# A nanobody against a MafI immunity protein, swap by swap

A methionine on a helix sat at the heart of our site, its greasy side chain shared among several nanobody loops. It belonged to our target, a bacterial MafI family immunity protein.

Here is the target: MEIITKDILARKILDYLHHQLTIEQLVGWAEQAMIDGEYEEDAFDVISDIVARIGLADVRAFGLLWADCEKHLKNLGYEISIESRTGS

And the starting nanobody: QVQLVESGGALVQPGGSLRLSCAASGFTVSSYVMSWYRQAPGKEREWVAAIFRPGGATSYEDSVKGRFTISRDDARNTVYLQMNSLKPEDTAVYYCARHEKVGGDVETYWGQGTQVTVSS

Here is the predicted structure of the unmutated complex.
């Protein structure tokens, strides 16, 4: 059984933001993590909170908002910056 | 027989407090993730709070954080929602829920609900 760390949870959220996971896949992962996941000891409260928000709030209908993702990532110790490039 | 029975819903004034109870039978509440949801008239049912199995970690929807507290009494096999500083927008039917992994899926078992009305 894999221990869910802050980095593992952050990677799932980042994969969603980068379109490597759909909202359905992210929510499904969070539901399983909520039910039978083991969490890193000194981050249990922050991981369980984010997992519950993703897995129990009905975010499938309209997705997880960018602002929510930014907040979760900050709580996991990540800073987010947005950079744009001239498209082609 | 799995059964969840909510009680404690009432009419209260803004700023008031209520404690909701969810009495469970047919299973042990400490073995499952338990939660509260609510549904206001004309709105979708929304998640309010959850309490995890071992360790008792809790999580709250942003609009109730700091005002509501979910807890569990294993001796009474009952989950509570303590609601303080109630606002008119907290008016809803409140549902207790049990979340369970069944055959690789997560299934939710719902109670019947208890009405909370916050009004002067």
């Amino acid at each position: 059984m894999e221990i869910i760390t802050k980095d593992i949870l952050a990677r799932k959220i980042l994969d969603y933001l980068h379109h490597q996971l759909t909202i359905e896949q992210l929510v499904g992962w969070a539901e399983q993590a909520m039910i039978d996941g083991e969490y890193e000891e000194d981050a249990f409260d922050v991981i369980s909170d984010i997992v519950a928000r993703i897995g129990l709030a009905d975010v499938r209908a309209f997705g997880l908002l960018w602002a929510d993702c930014e907040k979760h990532l900050k709580n996991l110790g990540y800073e987010i910056s947005i950079e744009s490039r001239t498209g082609s | 027989q799995v059964q969840l029975v909510e009680s404690g819903g009432a009419l209260v004034q803004p700023g008031g407090s209520l404690r909701l109870s969810c009495a469970a039978s047919g299973f042990t509440v400490s073995s499952y993730v338990m939660s509260w949801y609510r549904q206001a008239p004309g709105k979708e049912r929304e998640w309010v709070a959850a309490i995890f199995r071992p360790g008792g970690a809790t999580s709250y929807e942003d609009s109730v954080k700091g005002r509501f507290t979910i807890s569990r009494d294993d001796a009474r096999n009952t989950v509570y929602l303590q609601m303080n500083s109630l606002k008119p927008e907290d008016t809803a039917v409140y549902y207790c829920a049990r979340h369970e992994k069944v055959g690789g899926d997560v299934e939710t078992y719902w109670g019947q609900g208890t009405q909370v009305t916050v009004s002067s």

Every structure and binding outcome here was predicted by computer, not measured. Numbering runs sequentially along each chain, not by an antibody scheme.

At the outset, all three binding loops, the CDRs, touched target M34, while the framework met target R53 and L56. Each variant was compared with the best design so far, which I'll call the reference. Residues are the nanobody's unless I assign them to the target.

## 1. F52→L

Put simply, F52→L made the modelled binder stick more tightly. In CDR2, phenylalanine had touched target M34, Y39, S48 and A52; leucine kept only target Y39 and S48. Perhaps the smaller hydrophobic side chain fitted more comfortably. This became the reference.

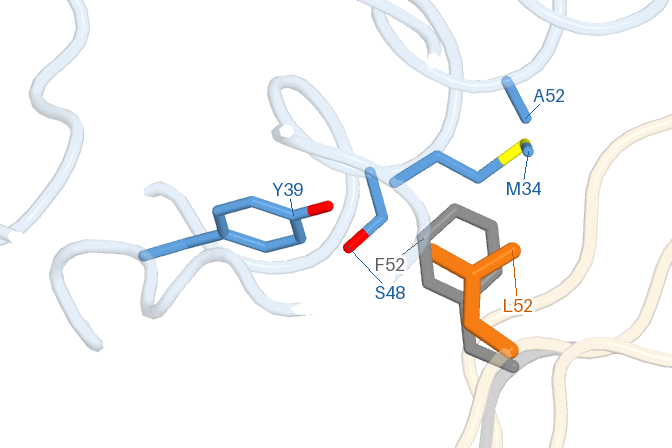
F52→L, with the old side chain gray, the new one orange, and target M34, Y39, S48 and A52 blue. Each close-up shows one of several predicted models, with close polar atoms joined by dashes; the discussion ignores those that don't recur across predictions.

## 2. V33→S/R53→Y

The V33→S/R53→Y variant's predicted affinity sank far below the reference. V33, in CDR1, had rested on target M34 and I35, while binder R53 hydrogen-bonded to target I35's backbone. No reliable pose emerged, and I can't separate the swaps.

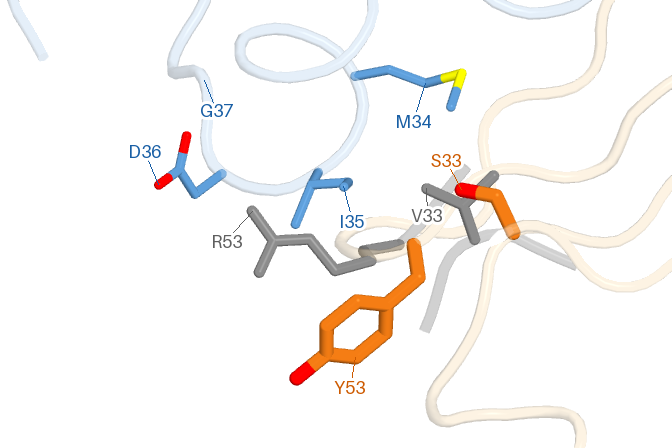
V33→S/R53→Y near target M34, I35 and D36.

## 3. L52→G

What L52→G did, basically, was sharply reduce predicted binding. The nanobody found no convincing placement, presumably because glycine left no side chain to lean on target Y39 and S48.

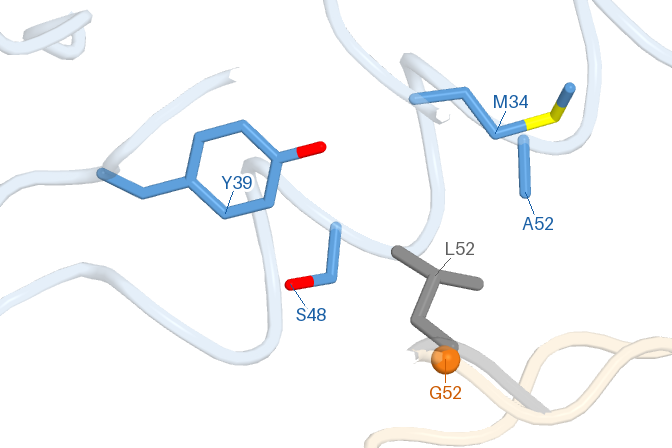
L52→G laid onto the earlier pose, with target M34, Y39, S48 and A52.

## 4. P54→M

Engineered into the reference, P54→M roughly preserved computed binding. This CDR2 proline had only grazed target F44, whereas methionine reached target G37, E38 and Y39. The added contact brought no clear benefit, so proline stayed.

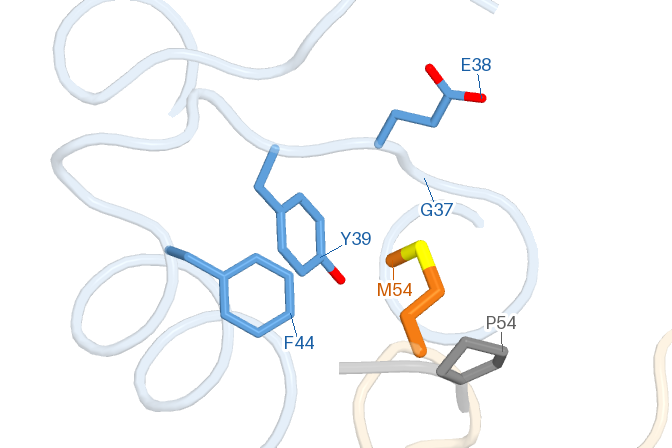
P54→M beside target G37, E38, Y39 and F44.

## 5. V33→F/E100→Y

In short, V33→F/E100→Y left the predicted grip far weaker. V33 had nestled against target M34 and I35, and E100, in CDR3, had brushed the latter. Either ring might have crowded that helix, but there was no trustworthy pose to check.

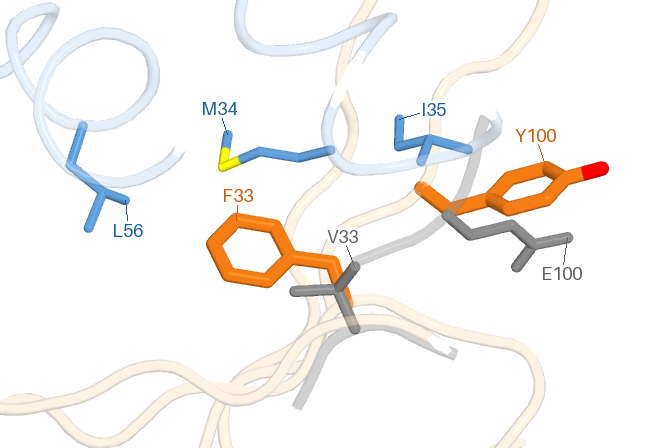
V33→F/E100→Y near target M34, I35 and L56.

## 6. H99→Y

The H99→Y variant's computed affinity fell below the reference. This CDR3 histidine had touched target L56, and tyrosine added target M34 and I35. However, K101 lost its hydrogen bond to target Q32, suggesting that the larger ring disturbed the loop.

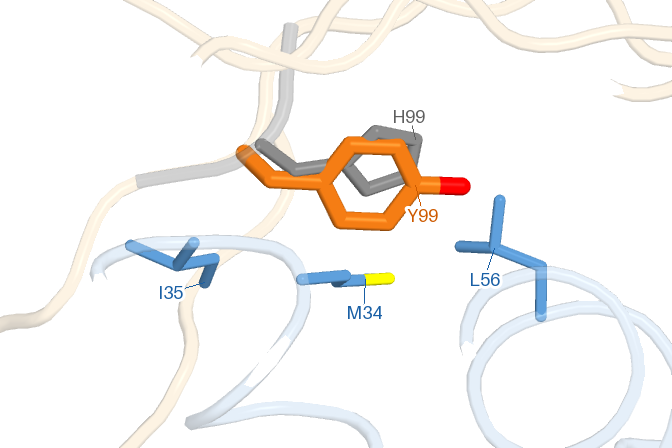
H99→Y with target M34, I35 and L56.

## 7. V33→T

What V33→T did was boost predicted binding. Valine had lain against target M34 and I35; threonine, similarly shaped but carrying a hydroxyl, hydrogen-bonded to target M34's backbone. That bond plausibly helped seat the loops, since L52 and P54 also gained contacts. The swap was carried forward.

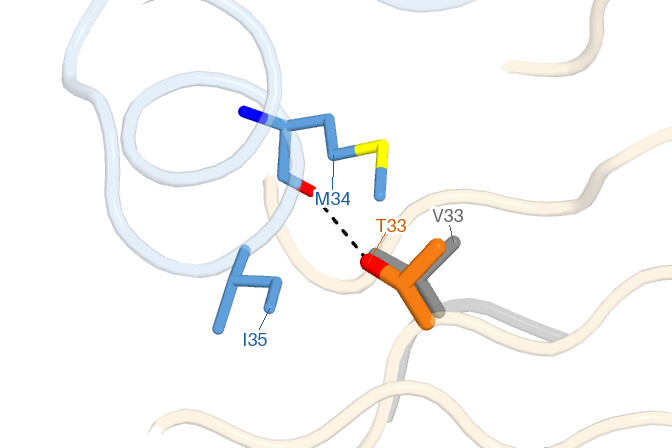
V33→T beside target M34 and I35.

## 8. P54→N/K101→G

Built into the reference, P54→N/K101→G greatly loosened modelled binding. The pose changed: asparagine kept none of proline's contacts with target M34, I35, D36 and Y39, and glycine lost lysine's hydrogen bond to target Q32 and salt bridge to target D36. Either loss could have mattered.

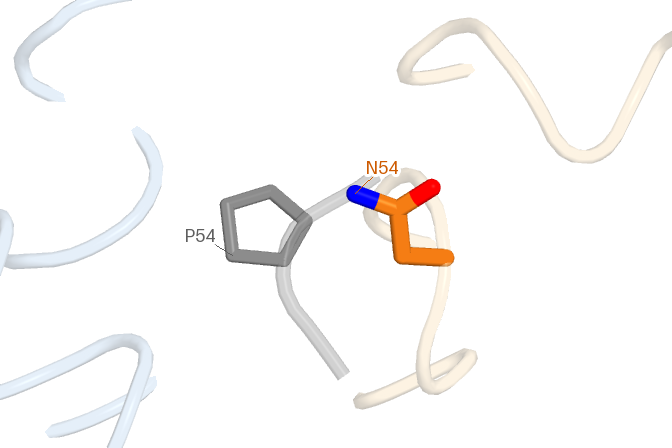
P54→N, with the old binder laid onto the new pose and no target residue near enough to draw.

## 9. P54→N

Put simply, P54→N alone made the modelled binder stick less tightly. Asparagine gave up proline's seat around target M34 and Y39 and merely skimmed target F44. The drop was smaller than the pair's, suggesting that losing K101 had hurt too.

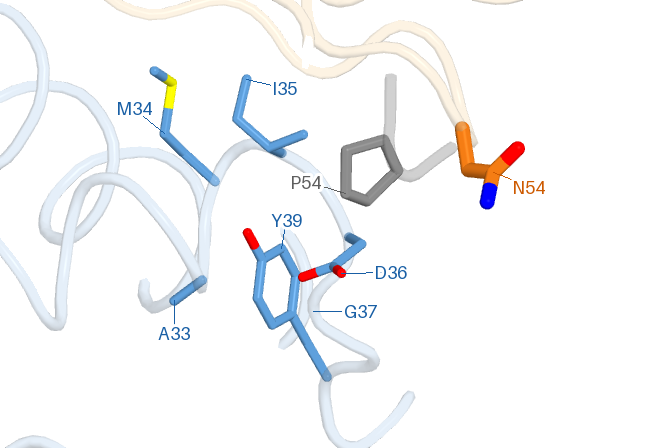
P54→N near target M34, I35, D36 and Y39.

## 10. L52→R/G104→T

With L52→R/G104→T, predicted affinity dropped far below the reference. L52 had contacted target M34, S48 and A52, and G104's backbone had hydrogen-bonded to target Q32. Burying a charge or stiffening CDR3 could explain it, though no dependable pose emerged.

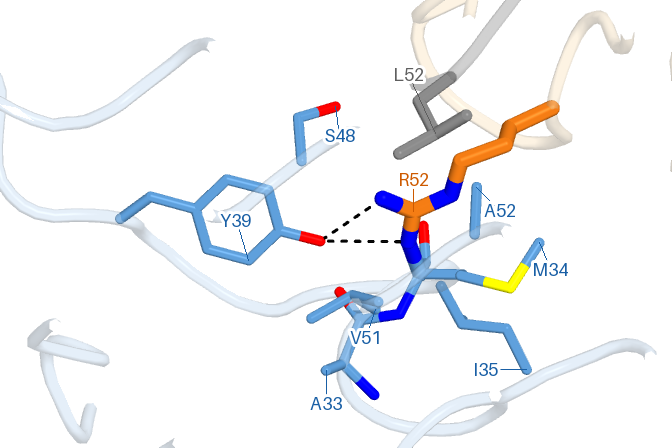
L52→R among target M34, Y39, S48 and A52.

## 11. R53→K/G55→R

What R53→K/G55→R did, basically, was strengthen predicted binding. Binder position 53 only brushed the target, before and after. But where glycine had grazed target F44, arginine lay against it and formed a salt bridge with target E41. That looked the likelier contributor, though neither swap was tried alone. Both joined the reference.

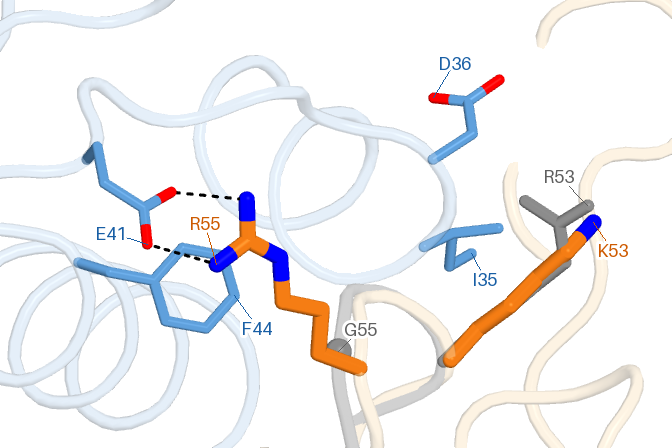
R53→K/G55→R with target I35, D36, E41 and F44.

## 12. A57→V

Introduced into CDR2, A57→V severely loosened computed binding. Valine kept alanine's contact with target F44 and added target S48, but L52 and P54 both lost contacts. The extra bulk may have propped the loop away.

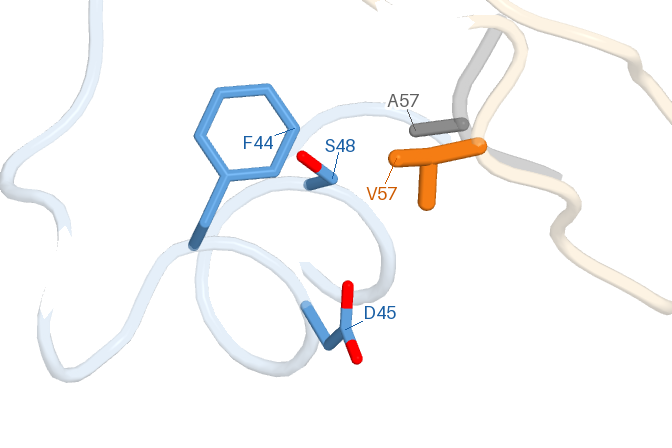
A57→V beside target F44, D45 and S48.

## 13. L52→F

In plain terms, L52→F made the predicted hold much weaker. Both side chains touched target M34, S48 and A52, but with phenylalanine, P54 came off target I35 and Y39. As the first variant suggested, the ring seemed too large here.

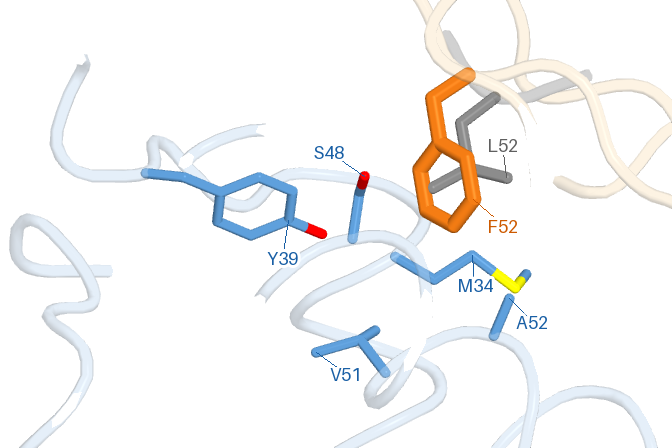
L52→F among target M34, Y39, S48 and A52.

## 14. T33→V

The T33→V variant's expected affinity sank below the reference. Valine touched target I35 but had no hydroxyl for target M34's backbone. Swaps in both directions now pointed to that hydrogen bond as useful.

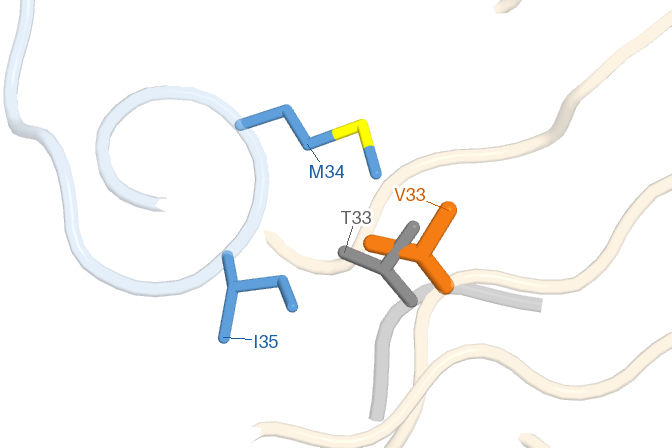
T33→V with target M34 and I35.

## 15. H99→M

What H99→M did was cut modelled binding steeply. Histidine by now touched target M34, I35 and L56; methionine kept only the last, and K101 lost packing too. Since tyrosine had also fallen short, histidine's compact polar ring may have suited this space best.

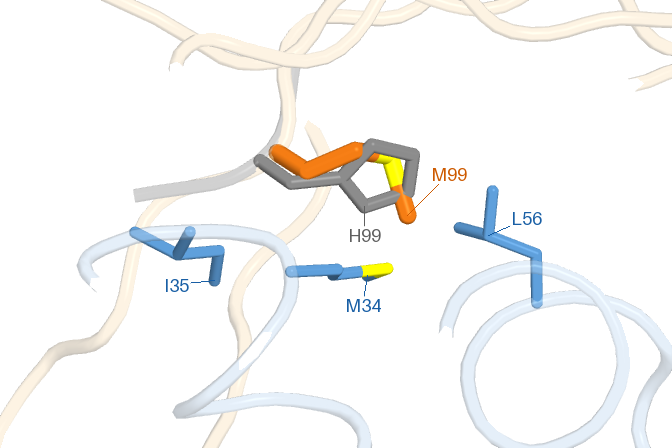
H99→M near target M34, I35 and L56.

## 16. E100→G/K101→G

Engineered into the reference, E100→G/K101→G loosened predicted binding. Position 100 hardly met the target either way, while K101's bonds to target Q32 and D36 vanished. I suspect that loss, although two glycines might also have made CDR3 floppier.

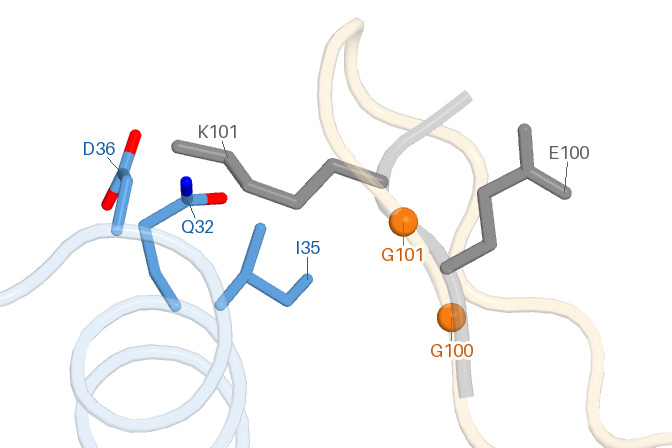
E100→G/K101→G beside target Q32, I35 and D36.

## 17. S59→I

Put simply, S59→I made the modelled binder stick far less tightly. This CDR2 serine had hydrogen-bonded to both the backbone and side chain of target D49. Isoleucine touched target D49 and A52, but greasy contact apparently couldn't replace those bonds.

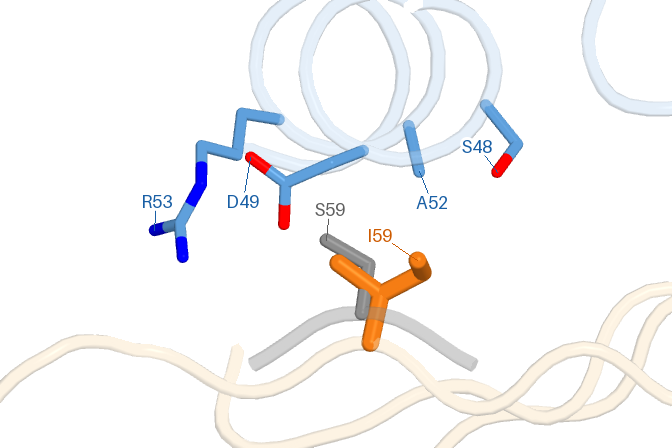
S59→I with target S48, D49, A52 and R53.

## 18. P54→Q

The P54→Q variant's predicted affinity stayed about level with the reference. Proline had rested on target I35 and Y39; glutamine touched target Y39 and F44 and hydrogen-bonded to the backbone of target M34 and G37. Contacts lost by binder L52 and A57 perhaps offset those gains. Proline stayed.

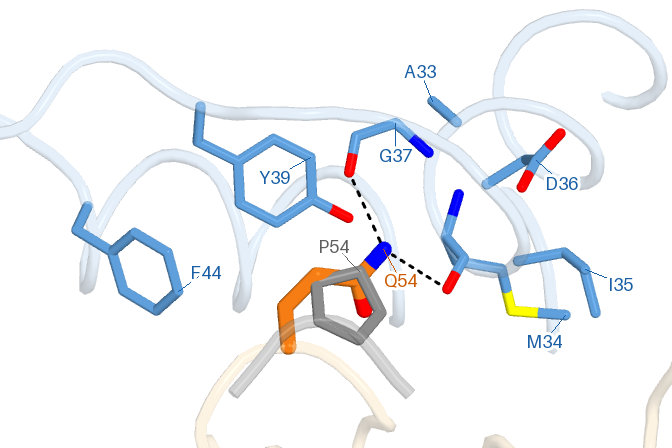
P54→Q near target M34, G37, Y39 and F44.

## 19. R55→K

What R55→K did, basically, was greatly reduce computed binding. Lysine kept the positive charge and the contact with target F44, but lost the salt bridge to target E41. Arginine's longer reach and forked tip probably let it engage both.

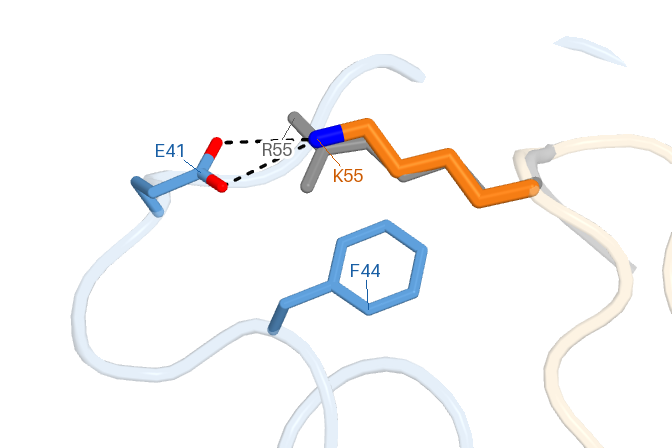
R55→K beside target E41 and F44.

## What this target wanted

The best design was variant 11, carrying V33→T/F52→L/R53→K/G55→R. It was predicted to bind far better than the start, with moderate confidence in its modelled interface.

Here is its sequence: QVQLVESGGALVQPGGSLRLSCAASGFTVSSYTMSWYRQAPGKEREWVAAILKPRGATSYEDSVKGRFTISRDDARNTVYLQMNSLKPEDTAVYYCARHEKVGGDVETYWGQGTQVTVSS

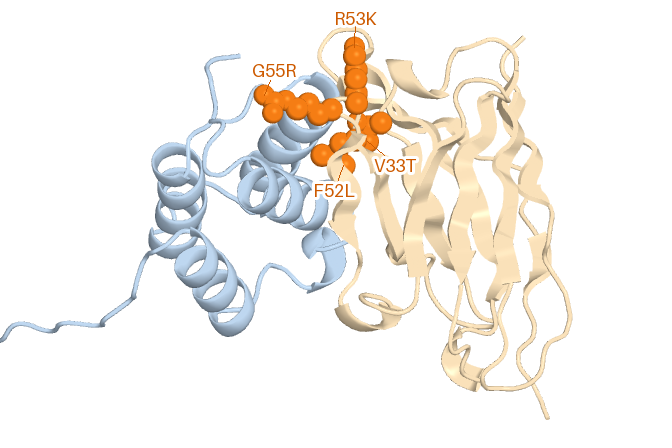
The final complex, with the target pale blue, the binder pale orange, and side chains changed from the start as orange spheres.

So what did the predictions favor? Around target M34, they favored fit over bulk: threonine at 33 to bond with the backbone, a medium-sized hydrophobic leucine at 52, and histidine at 99. Position 57 did better small, while 54 accepted proline, methionine or glutamine, each able to reach target Y39.

Farther out, they favored specific polar partners: arginine at 55 for target E41, serine at 59 for target D49, and probably lysine at 101 for target Q32 and D36. Framework Y37, W47, Y60 and D62 also carried the interface, but were never varied.

They argued against glycine or phenylalanine at 52, asparagine at 54, lysine at 55, valine at 57, isoleucine at 59, and tyrosine or methionine at 99. Broadly, the things to avoid were surrendering a well-placed polar bond and adding bulk that cost neighboring residues their contacts.